Biochemist: The target is a TetR/AcrR family transcriptional regulator from Nocardia: MAAIATRENYFEAAFALLSSRGYGALKLAPVCEHLGVTTGSFYHYFKNWRDFTAQFLDHWLARSTTQLVEFVQRLDSPIDQLDALLHFAVSLPHRAEAAIRVWSTVDAEVAAIQRAVDEQRRQVVLAAARQVFADDEEALRHAQWGTYLLVGYQQLDAGEGDTAPLEWALARLLDEFARRRERQRTTGRTAAPAAATEAKRRE

The starting binder is a nanobody, numbered sequentially along its chain: QVQLQESGGGLVQAGGSLRLSCAASGSIADNNIMGWYRQAPGKQREFVAISLGGYTKYAGSVKGRFTISRDNAKNTVYLQMNSLEPEDTAVYYCNVDGPFADYWGQGTQVTVSA

Where does it sit?

Structural biologist: On a mostly helical surface. Its CDR2 loop lies against target F71, H87 and F88, while CDR3 reaches target E12, F15, H59 and R63. All structures and binding effects here are computed, with no experimental test. Each mutant is compared with its parent, the best design so far.

Biochemist: Estimate whether L52→I + Y103→R improves, impairs or maintains binding.

Structural biologist: It is predicted to impair it severely. In the parent, L52 rests against target F71, F88 and S91, and Y103 hydrogen-bonds to target E12. The mutant cannot be placed reliably, so either change could be responsible.

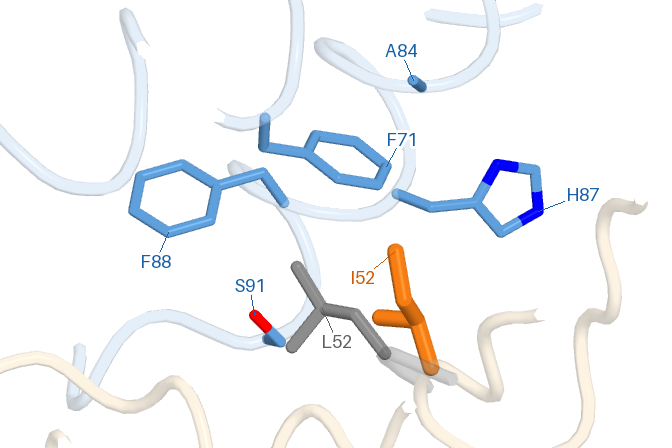
L52→I near target F71, F88 and S91, with the old side chain gray, the new one orange and target residues blue. Here and below, any dashes link polar atoms that lie close in one sampled model; the text goes by what most predictions agree on, which may be fewer bonds.

Biochemist: Does Y55→V + D97→N + P99→W + F100→Q hold the target more tightly?

Structural biologist: Seemingly not; its predicted grip loosens, and its position is uncertain. The mutations remove the charge that pairs D97 with target R63, the Y55 ring beside target H87, and the F100 ring among target F11, F15, F56 and W60. Any of these losses could matter.

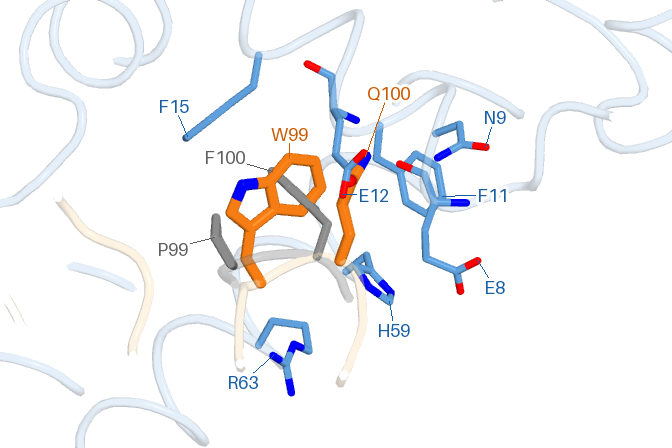
F100→Q and P99→W, laid onto the parent's pose, near target F15, H59 and R63.

Biochemist: Briefly: Y55→W + K57→H and binding?

Structural biologist: Predicted to improve. In CDR2, W55 keeps tyrosine's contacts with target F71, A84 and H87, gives up target L75, and adds a hydrogen bond to target D83. H57 touches target L75 as lysine did. Tryptophan may suit this spot by combining a broad ring with an NH donor. Both mutations carry forward.

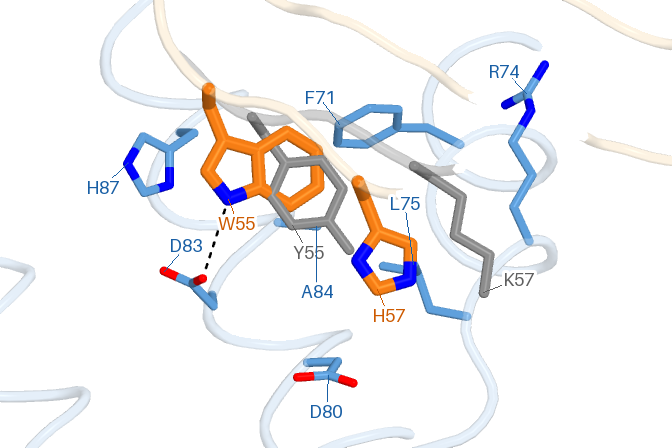
Y55→W and K57→H near target L75, D83, A84 and H87.

Biochemist: If the parent acquires A29→K + G53→S + G54→T + F100→H, which way does binding move?

Structural biologist: Downward, by prediction. K29 gains a salt bridge to target E12, while positions 53 and 54 still make no lasting contact. But the binder shifts: H100 leaves phenylalanine's aromatic surroundings, and D97 loses its salt bridge to target R63. The more polar histidine may be a poor anchor.

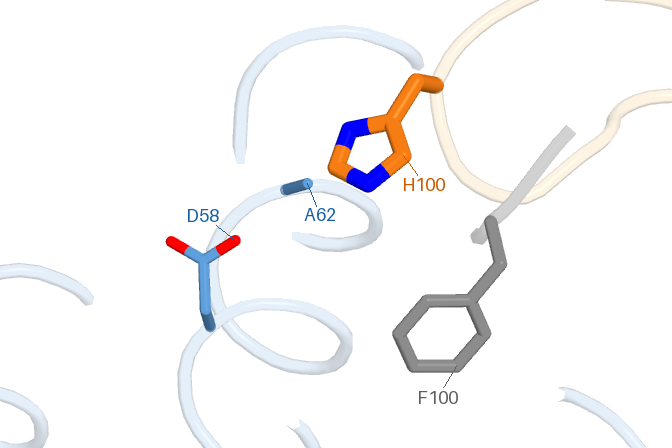
F100→H near target D58 and A62, with the parent laid onto the mutant's pose.

Biochemist: Characterise the outcome of I33→L + W55→Y + F100→Y + D102→S.

Structural biologist: Greatly impaired predicted binding, with no dependable placement. The parent has I33 against target Q67 and F71, W55 bonded to target D83, and F100 among aromatic rings, whereas D102 only grazes target R63. Several contacts are at stake together, so the cause is unclear.

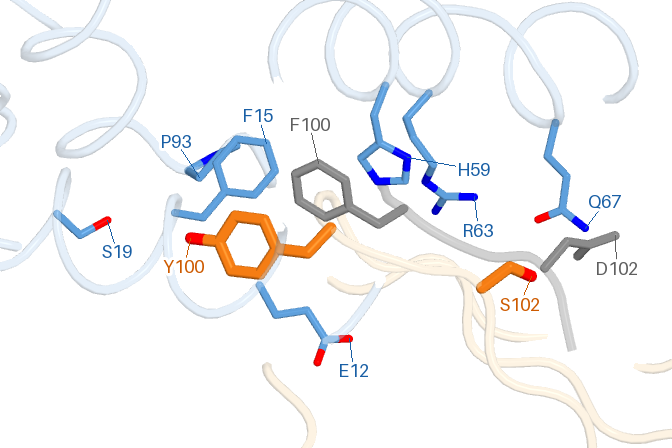
F100→Y and D102→S near target E12, F15, H59 and R63.

Biochemist: Does N32→D + G54→D + G98→T + P99→L tend to improve or spoil binding?

Structural biologist: The prediction is that it improves it. Where proline only brushed the surface, L99 nestles against target R63, S64 and P93. T98 retains the backbone hydrogen bond to target R63, and neither new aspartate makes steady contact. Binder N31 and A101 gain hydrogen bonds to target S91 and R63 respectively, though some contacts with target Q67 and F71 go. Leucine's nonpolar reach is a plausible contributor, but its effect is not isolated. All four mutations carry forward.

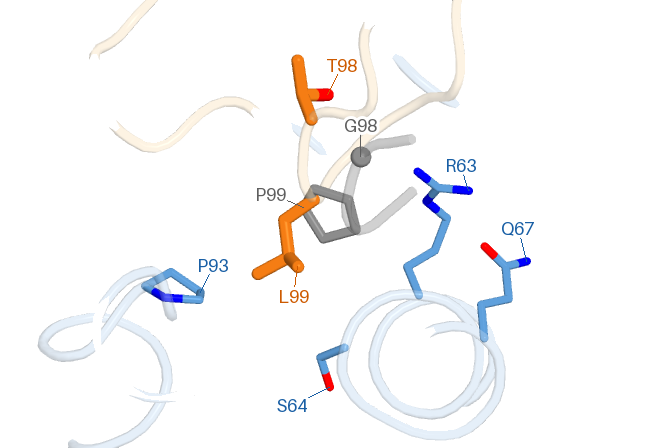
P99→L and G98→T near target R63, S64, Q67 and P93.

Biochemist: What is your estimate for N31→Y + A101→S?

Structural biologist: Binding is expected to weaken. In CDR1, Y31 lies against target S91 and P93 but lacks asparagine's hydrogen bond to the S91 backbone. S101 keeps alanine's backbone bond to target R63. The added packing may not repay the lost bond.

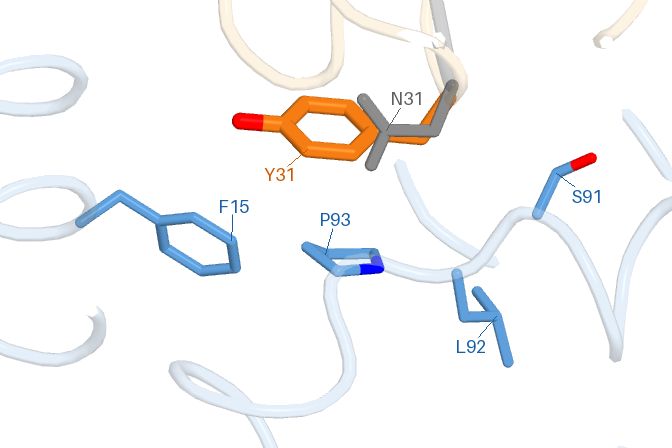
N31→Y near target S91 and P93, with the parent laid onto the mutant's pose.

Biochemist: Does T98→D + L99→R hold on more tightly?

Structural biologist: Seemingly not; the modelled grip loosens. D98 loses the backbone bond to target R63. R99 hydrogen-bonds to the backbone of target S91 but abandons leucine's packing. A positive side chain may be unwelcome so near target R63.

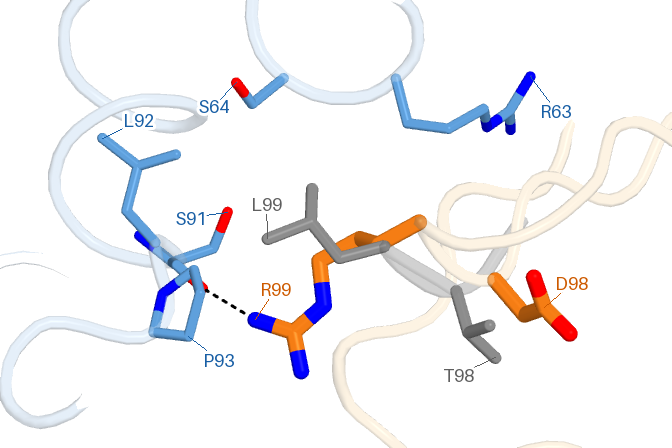
L99→R and T98→D near target R63, S64, S91 and P93.

Biochemist: In short: N31→D + L52→Y?

Structural biologist: Far weaker predicted binding, without a trustworthy pose. Aspartate lacks the amide NH that asparagine can offer the backbone of target S91, and tyrosine may be too large for leucine's place against target H87, F88 and S91.

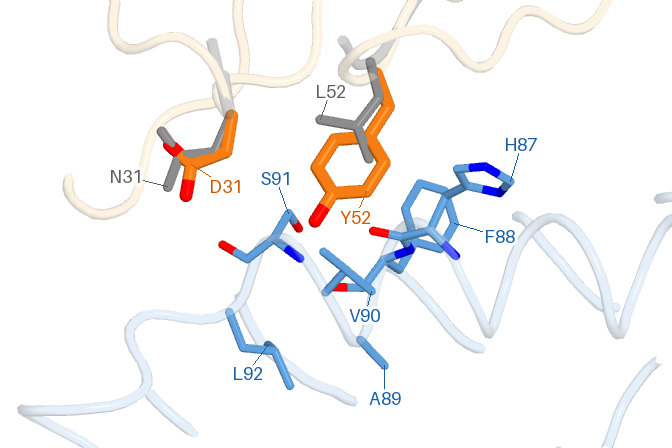
L52→Y and N31→D, laid onto the parent's pose, near target H87, F88 and S91.

Biochemist: Suppose the parent takes I33→L + L52→D. Where does binding go?

Structural biologist: Steeply downward in the prediction, and no convincing arrangement emerges. Both original residues touch target F88. Burying aspartate's charge against that ring would probably be costly, although the altered branching at position 33 may contribute.

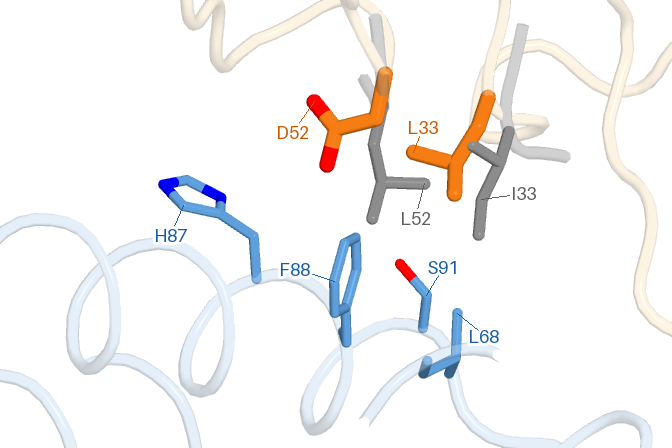
L52→D and I33→L near target L68, H87, F88 and S91.

Biochemist: How would you characterise I33→F + L99→S?

Structural biologist: Much poorer computed binding. F33 still meets target F88, but S99 merely skims target H59 and R63, forfeiting leucine's fit against target R63, S64 and P93. Serine seems too small and polar for that space, though the bulkier F33 could also hurt.

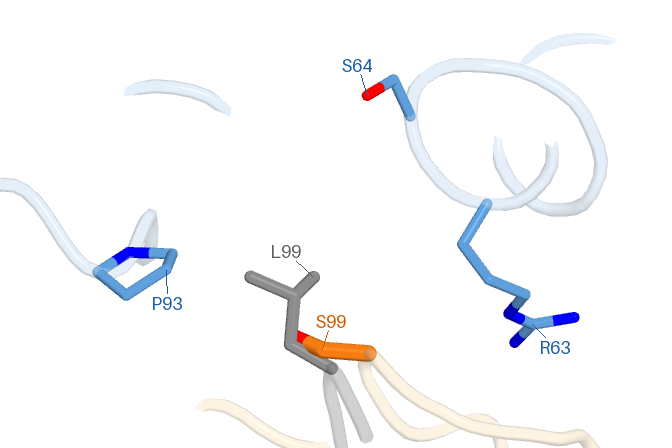
L99→S near target R63, S64 and P93.

Biochemist: Does W55→N + D97→S + T98→E + F100→Q tend to help or harm?

Structural biologist: It is predicted to do great harm, and the binder sits differently. N55 finds the backbone of target A84, and S97 bonds to target E70 and R74. However, the mutated positions lose their links to target D83 and R63, and Q100 has no stable partner. The new hydrogen bonds apparently cannot replace the old anchors.

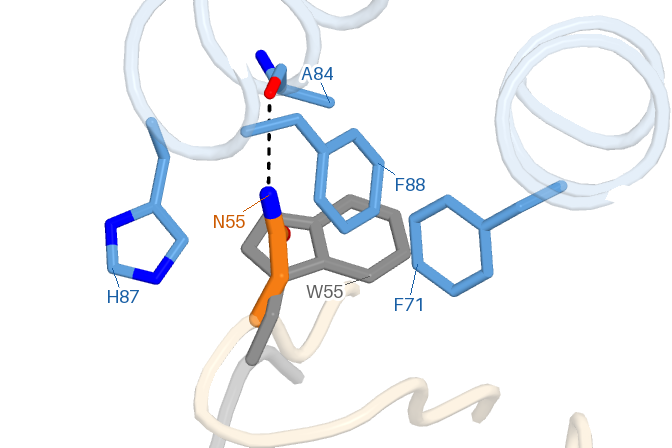
W55→N near target F71, A84, H87 and F88, with the parent laid onto the mutant's pose.

Biochemist: Estimate the effect of L52→Q + F100→S + A101→Y + D102→W.

Structural biologist: A large loss of binding is expected. Y101 adds contacts with target E8, N9 and E12, and W102 leans on target R63 and Q67. Yet Q52 loses target F88, S100 keeps its backbone bond to target H59 without packing against target E12 and F15, and binder N31 releases target S91. New aromatic bulk seems no substitute for the original hydrophobic contacts.

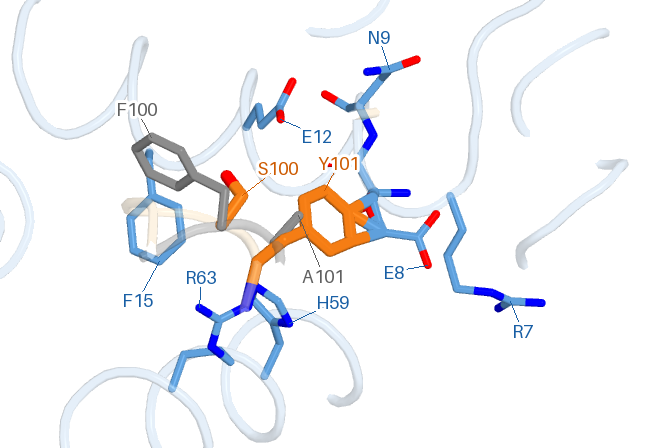
F100→S and A101→Y near target E8, N9, E12, F15 and H59.

Biochemist: Is the grip any tighter with N31→G + L99→I?

Structural biologist: No, it is predicted to slacken. G31 loses the hydrogen bond to target S91. I99 makes a backbone bond to target R63 but does not reproduce leucine's packing. Since isoleucine is also nonpolar, shape may matter here, though the loss at position 31 could equally explain the result.

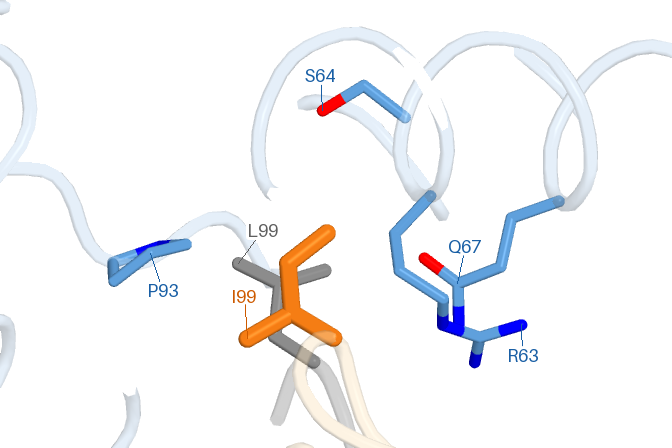
L99→I near target R63, S64, Q67 and P93.

Biochemist: Briefly: W55→Y + Y58→E + L99→P + D102→E?

Structural biologist: Modelled binding falls sharply. Y55 still touches target D83, A84 and H87, but without tryptophan's hydrogen bond, and P99 retains only target P93. Position 58 stays off the interface and 102 at its fringe. The two reversions are the likelier causes.

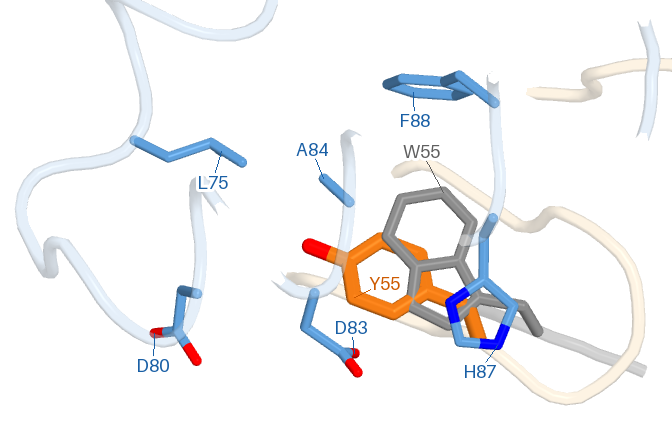
W55→Y near target D83, A84 and H87.

Biochemist: With N31→Y + T98→S + F100→Y + D102→L, which direction would binding take?

Structural biologist: Far downward, as computed. Y31 again lacks the bond to target S91, and Y100 keeps target E12 and H59 but loses target F15. S98 preserves the backbone bond to target R63, and position 102 remains peripheral. The added hydroxyl at 100 may disturb the ring's fit, but these modest contact changes do not fully explain so large a drop.

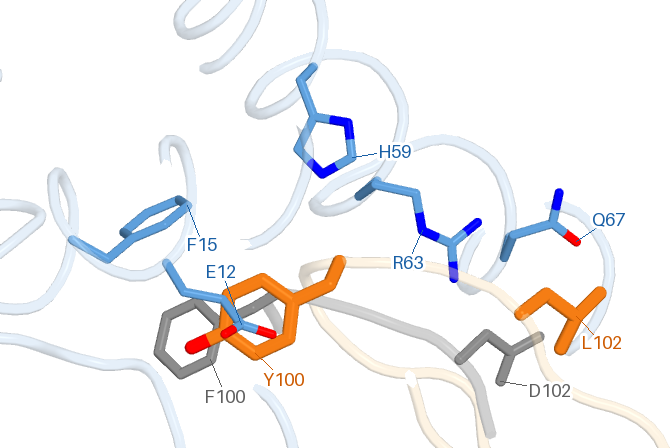
F100→Y and D102→L near target E12, F15, H59 and R63.

Biochemist: Which design comes out best overall?

Structural biologist: The one carrying N32→D + G54→D + Y55→W + K57→H + G98→T + P99→L. It is predicted to bind far better than the start, with moderate confidence in its interface. Its sequence is: QVQLQESGGGLVQAGGSLRLSCAASGSIADNDIMGWYRQAPGKQREFVAISLGDWTHYAGSVKGRFTISRDNAKNTVYLQMNSLEPEDTAVYYCNVDTLFADYWGQGTQVTVSA

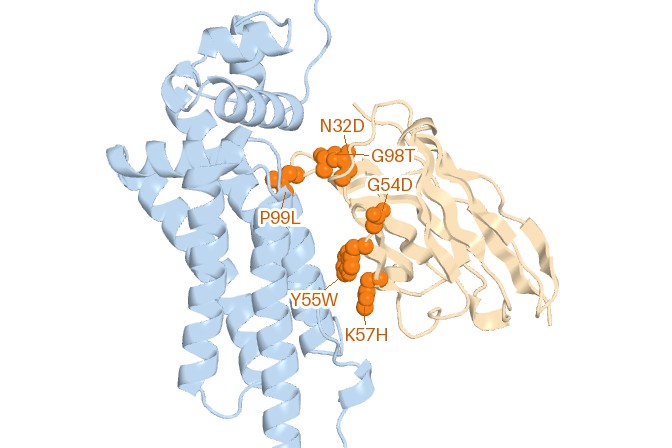
The final complex, with the target pale blue, the binder pale orange and side chains that differ from the start as orange spheres.

Biochemist: So what does this target want from a binder?

Structural biologist: The mutations come in groups, so individual preferences are inferred. The predictions favor a nonpolar cluster of binder I33, F47, I50 and L52 over target F71 and F88. Beside it, they favor tryptophan at 55, which covers target A84 and H87 while bonding to target D83, with H57 against target L75 and D80. At 31, they favor asparagine as a compact hydrogen-bond partner for the backbone of target S91.

In CDR3, they favor leucine at 99 against target R63, S64 and P93, and phenylalanine at 100 against target E12 and F15. Target R63 is held by an acidic side chain at 97 and backbone bonds from 98 and 101.

They argue against charge, polarity or a different shape at 52, small or charged residues at 99, polar replacements at 100, even aromatic ones, and trading these contacts for extra bulk at the edge of the interface.